Changing a nanobody's side chains against a cyclophilin-like protein

The target, a bacterial cyclophilin-like domain-containing protein: MKDIILHIGDRKIPAVLNDTVAAKDFETRLPFHTAGYDSGIDYCCTAKEGKSDPNERQAGWKNGDINLAGGWFALLYAGEEGSKAYEDLMIIGRLEDVNDLKGLPKAIEITVTAAD

The starting nanobody, numbered sequentially along its chain: QWQLVESGGGLVQAGGSLRLSCTASGFTGSIVLAGWYRQTAGNEREWVAFIASNGKTDYADSVKGRFTISRDNAKNTVYLQMNSLKPEDTAVYYCATIPSVENAKWSWGQGTPVTVSS

All structures and binding outcomes here were predicted by computer, and none came from an experiment.

1. The variant with F to W at position 50 looked like a large step backward in the prediction. In the starting nanobody, this CDR2 phenylalanine rested against target Y37 and K106. With tryptophan, no reliable complex emerged, which suggested that the larger ring did not fit there.

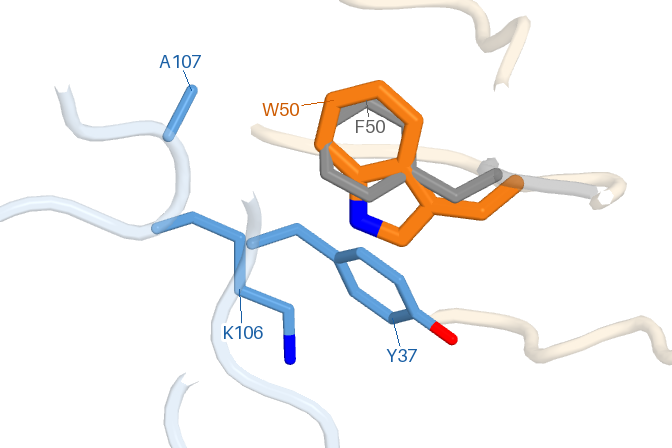
F to W at position 50, with the old side chain in gray, the new one in orange and target Y37, K106 and A107 in blue. These views use one predicted model apiece and draw its polar contacts as dashes; a bond that most other predictions lack is treated as absent in the text.

2. W to N at position 106, compared with the incumbent, was predicted to reduce affinity sharply. The CDR3 tryptophan had lain against target G36 and A107 and hydrogen-bonded to the backbone of G36 and I108, while its own backbone bonded to target E109. The variant could not be placed with confidence, perhaps because asparagine was too small to cover that surface.

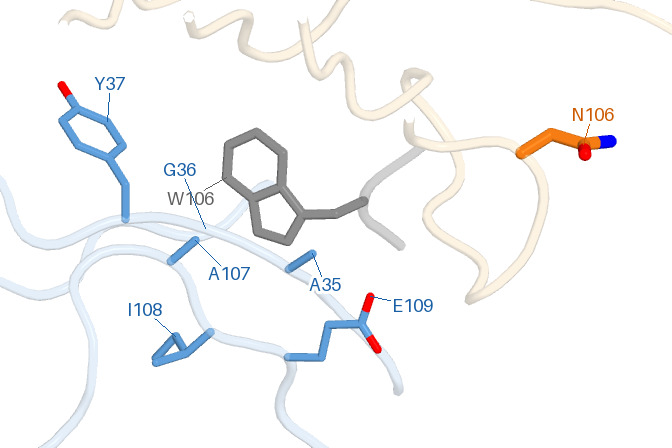
W to N at position 106, overlaid on the incumbent's pose beside target G36, A107, I108 and E109.

3. The model marked I to V at position 98, with W to L at position 106, as probably a much worse binder. Nanobody I98 had contacted target A35 and T46. Both changes removed hydrophobic bulk from CDR3, and no dependable pose remained, though their effects could not be separated.

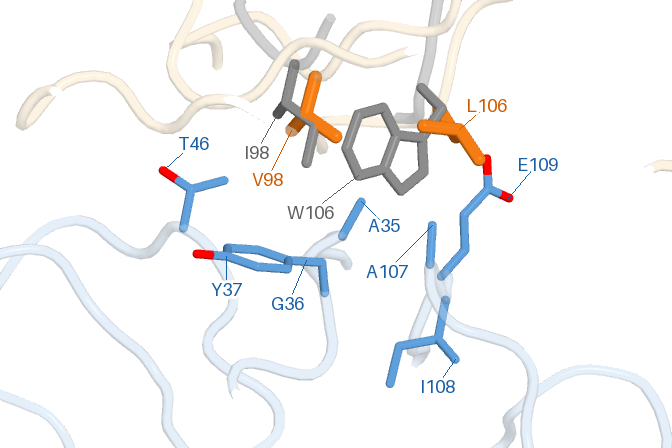
I to V at position 98 and W to L at position 106, near target A35, G36, T46 and A107.

4. When introduced together, F to Q at position 50 and W to Q at position 106 severely impaired modelled binding. Flexible amides replaced the rings that had met target Y37 and K106 at one site and G36 and A107 at the other. Losing those flat surfaces may explain why the binding mode became uncertain.

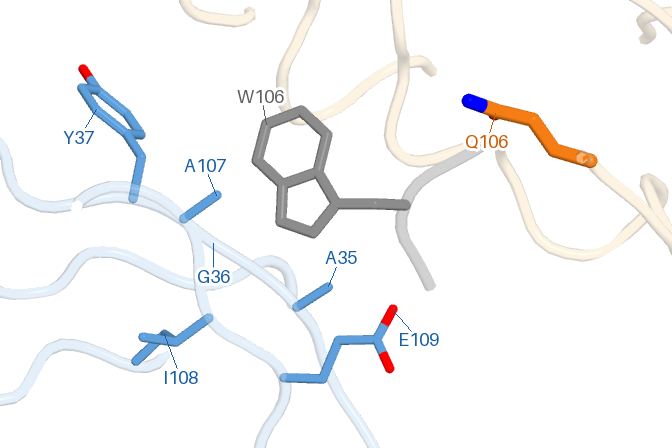
W to Q at position 106, overlaid on the incumbent's pose near target G36, A107 and I108.

5. Under A to S at position 104 and W to Y at position 106, computed affinity fell steeply. Serine, like alanine, only grazed target H33, T34, A35 and T46. Tyrosine kept most of tryptophan's contacts and added target A35, but lost the hydrogen bond to the I108 backbone. That bond may have mattered, although the serine's effect was not isolated.

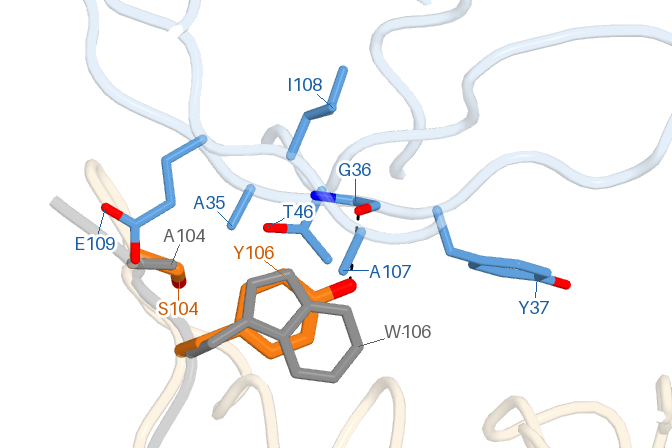
A to S at position 104 and W to Y at position 106, near target A35, G36, T46 and I108.

6. The model estimated that L to T at position 33, with A to D at position 104, greatly diminished binding. Nanobody L33 had leaned on target Y37, and A104 had sat close to the target's strands. No convincing complex formed, possibly because hydrophobic contact was lost or a charge was placed where water could not easily reach it.

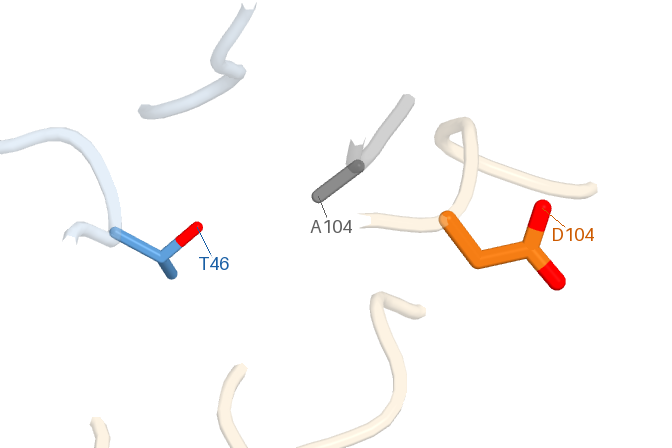
A to D at position 104, overlaid on the incumbent's pose beside target T46.

7. The variant with D to Y at position 58 and W to Y at position 106 looked like a major setback in the model. It removed the carboxylate that had formed a salt bridge with target K106, along with the indole that had lain on target G36 and A107. Either loss could have left it without a reliable pose.

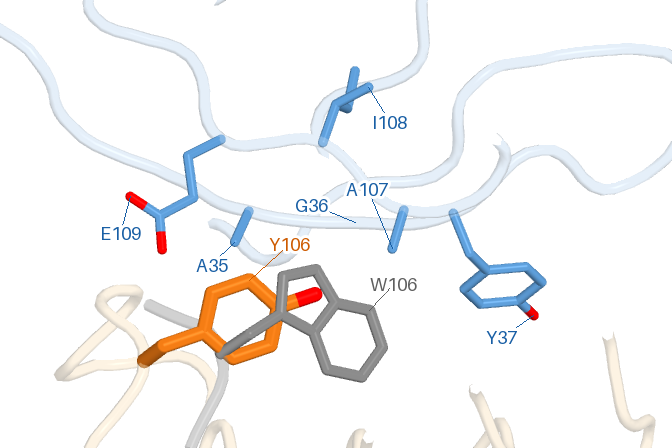
W to Y at position 106, near target G36, A107, I108 and E109.

8. K to A at position 105, with W to L at position 106, was predicted to reduce affinity relative to the incumbent. Lysine had rested on target E109, which alanine only brushed. Leucine contacted target A107 and E109 and kept the backbone bond to E109, but its side chain could not hydrogen-bond to G36 or I108. The surviving backbone bond was apparently not enough.

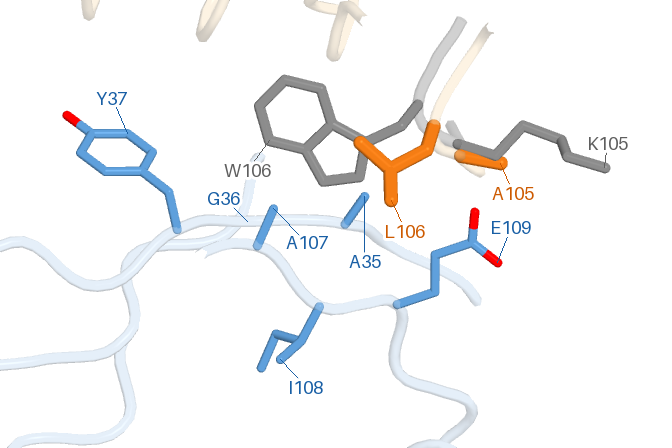
K to A at position 105 and W to L at position 106, near target G36, A107, I108 and E109.

9. The model marked W to T at position 106 as probably a far weaker binder. As with asparagine, no trustworthy pose was found. These single changes together suggested that a small polar group could not replace tryptophan's broad ring against target G36 and A107.

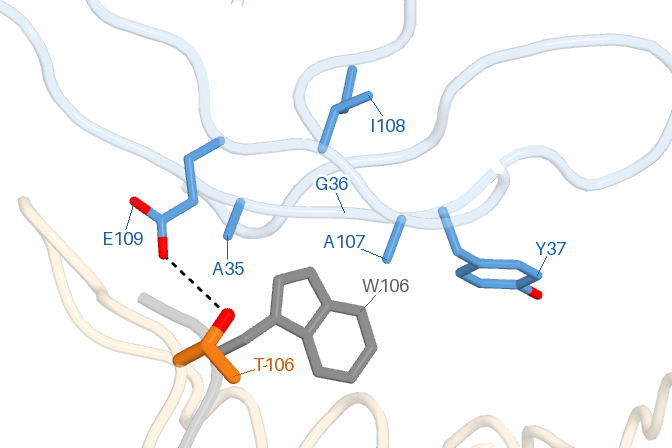
W to T at position 106, near target G36, A107, I108 and E109.

10. When introduced alone, F to H at position 50 improved predicted binding, and this variant became the incumbent. Histidine met target Y37 and K106 just as phenylalanine had, while nanobody D58 lost its salt bridge to K106. The site evidently accepted a compact, more polar ring, but the contacts did not explain the gain.

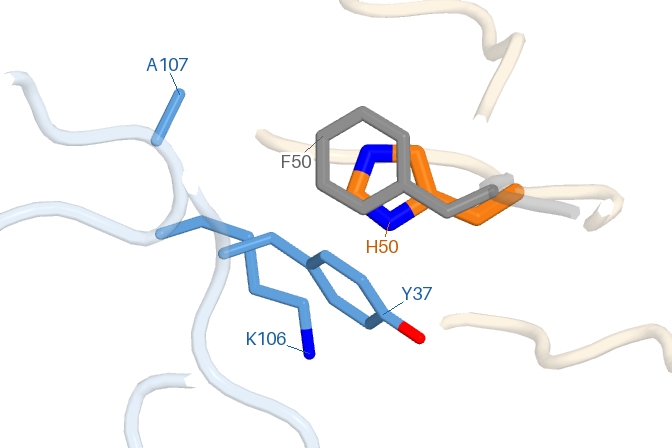
F to H at position 50, near target Y37, K106 and A107.

11. Under V to L at position 32 and I to P at position 98, expected affinity dropped sharply. In the incumbent, V32 had touched target T46 and W72, and I98 had touched target A35 and G36. The variant had no well-defined binding mode; leucine may have crowded its site, or proline may have distorted CDR3.

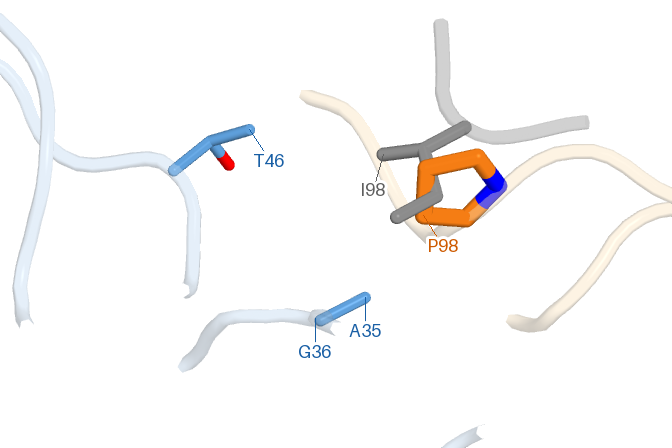
I to P at position 98, overlaid on the incumbent's pose near target A35, G36 and T46.

12. The model estimated that E to Q at position 102, with W to L at position 106, weakened binding greatly. The incumbent's E102 had formed a salt bridge with target K48, which neutral glutamine could not retain. The tryptophan was gone as well, and the complex could not be modelled reliably.

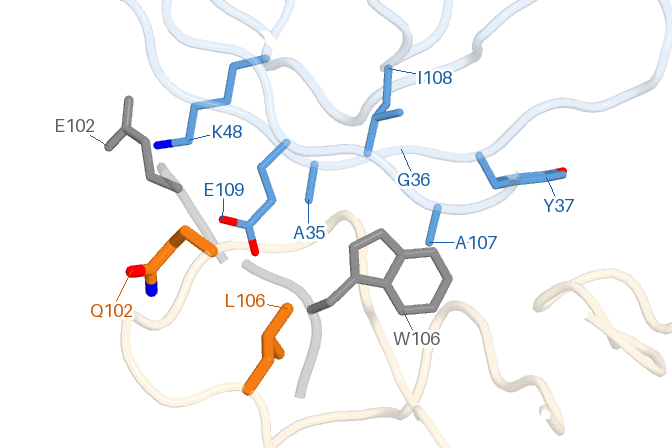
E to Q at position 102 and W to L at position 106, overlaid on the incumbent's pose near target G36, K48 and I108.

13. The variant with L to V at position 33 and S to N at position 100 looked like an improvement in the prediction, and both changes were carried forward. Valine kept leucine's contact with target Y37 and added W72. Asparagine skimmed target T46, whereas serine had made no lasting contact. A closer fit of CDR1 against the aromatic rings was a plausible cause, but neither change was tested alone.

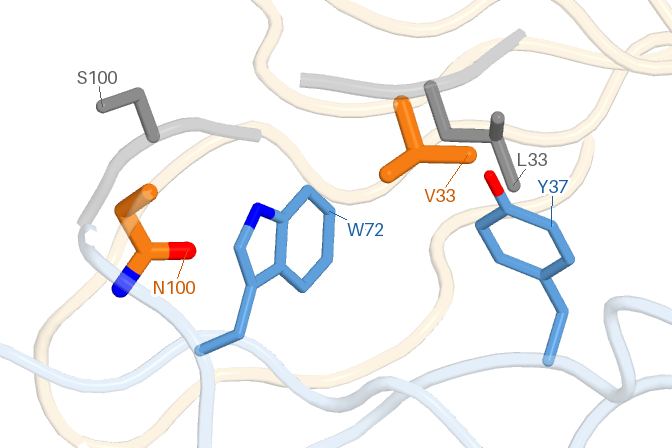
L to V at position 33 and S to N at position 100, with target Y37 and W72.

14. V to Y at position 101, with A to F at position 104, was predicted to lower affinity compared with the incumbent. Valine had lain along target T46, A47 and K48, with a backbone hydrogen bond to T46, and tyrosine held none of these. Phenylalanine kept target T34 and added T46, and nanobody W106 gained target Y37, but these additions apparently did not compensate.

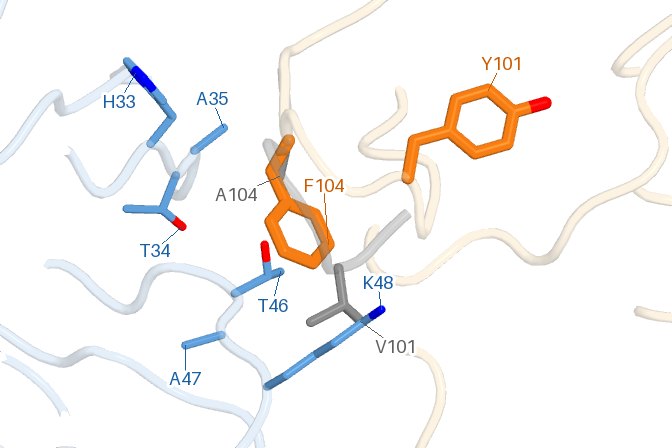
V to Y at position 101 and A to F at position 104, near target T34, T46, A47 and K48.

15. The model marked V to T at position 33, with A to L at position 104, as probably a worse binder. Threonine, similar to valine in shape but polar, kept target Y37 and lost W72. Leucine added target T46, and nanobody A52 gained target Y37. The lost hydrophobic contact or the added bulk could have been responsible.

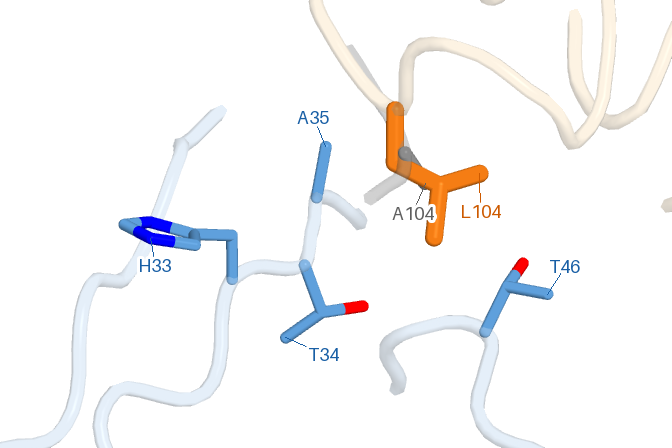
A to L at position 104, near target H33, T34, A35 and T46.

16. When introduced together, H to F at position 50 and K to Y at position 56 improved modelled binding, giving a new incumbent. The restored phenylalanine kept target Y37 and K106. Where lysine had made no stable contact, tyrosine lay against target Y37 and S39 and hydrogen-bonded to K106 and the D38 backbone. Nanobody A52 also gained target Y37, while nanobody N54 bonded to Y37 and touched W72. This broader CDR2 contact likely helped, although the tyrosine was not tested alone.

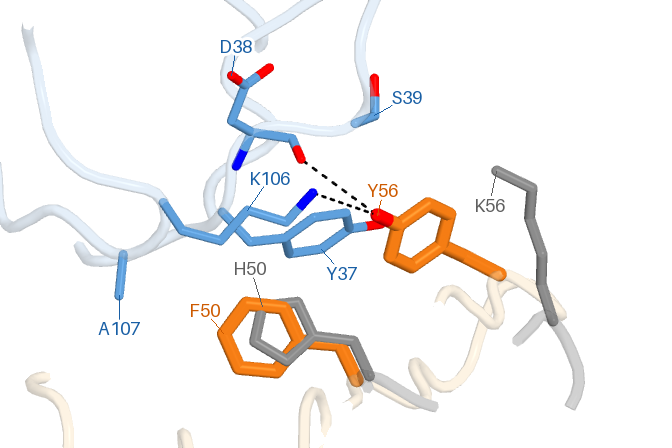
H to F at position 50 and K to Y at position 56, near target Y37, D38, S39 and K106.

17. Under I to L at position 98 and V to Y at position 101, predicted affinity went down. Leucine kept target A35 but traded G36 for T46. Nanobody V101 had no persistent contact in this incumbent, and tyrosine merely grazed target T46. Although nanobody W106 gained target Y37, the altered branching at position 98 may have fitted less well.

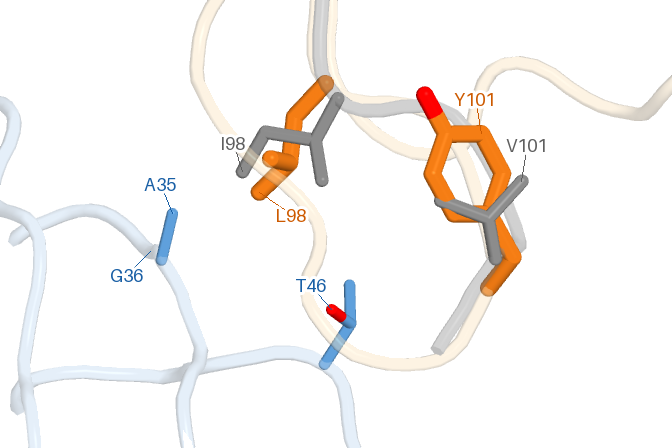
I to L at position 98 and V to Y at position 101, near target A35, G36 and T46.

18. The model estimated that V to I at position 32, with P to E at position 99, strongly diminished binding. Isoleucine kept target T46 and W72, and glutamate, replacing a proline with no stable contact, scarcely reached T46. Nanobody N100 gained a hydrogen bond to target T46, but nanobody A52 and N54 lost their hold on the target's Y37 and W72 patch. Extra bulk or the loss of proline's rigidity may have shifted the loops.

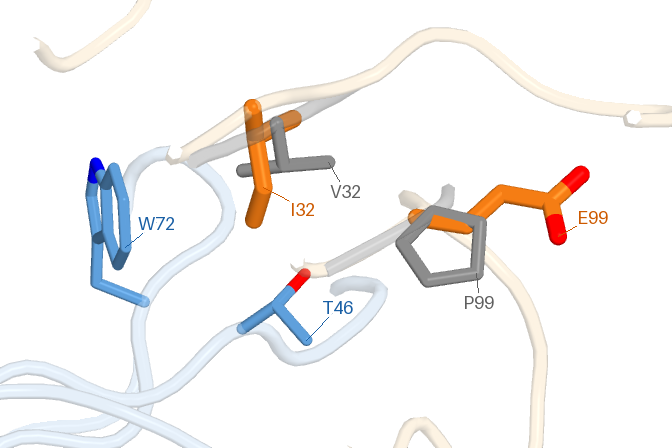
V to I at position 32 and P to E at position 99, near target T46 and W72.

The best design overall was variant 16: QWQLVESGGGLVQAGGSLRLSCTASGFTGSIVVAGWYRQTAGNEREWVAFIASNGYTDYADSVKGRFTISRDNAKNTVYLQMNSLKPEDTAVYYCATIPNVENAKWSWGQGTPVTVSS

It carried L to V at position 33, K to Y at position 56 and S to N at position 100, with position 50 back at phenylalanine. It was predicted to bind far better than the start, through a confidently modelled interface that again included the salt bridge from nanobody D58 to target K106.

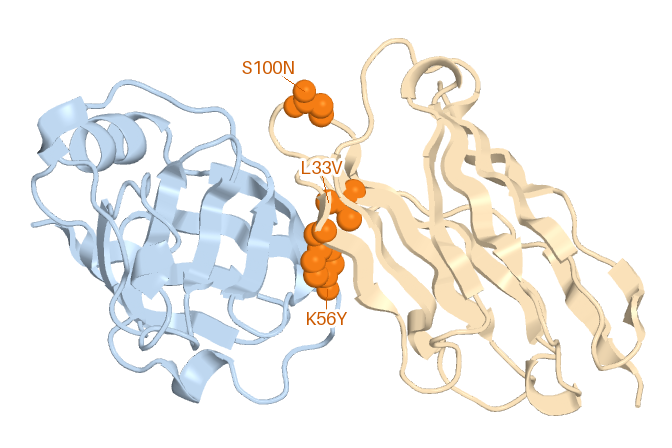
The whole final complex, with the target in pale blue, the nanobody in pale orange and the side chains that differ from the start as orange spheres.

In CDR3, the predictions favored tryptophan at position 106, covering target G36 and A107 and hydrogen-bonding to the strand backbones. Every variant that replaced it fared worse. Nanobody I98 supported it on target A35 and G36, with nanobody N103 on target H33 and nanobody K105 on target E109.

Around target Y37 and W72, they favored compact hydrophobic valines at nanobody positions 32 and 33, a modest ring (F or H) at 50, and a tyrosine at 56 offering both ring contact and hydrogen bonds. Nanobody A52 and N54 joined that patch, while W47 and D58 engaged target K106.

They disfavored tryptophan at nanobody position 50. On the weaker evidence of paired changes, they also disfavored larger residues at 32 and 104, threonine at 33, tyrosine at 101, and replacing I98 or P99.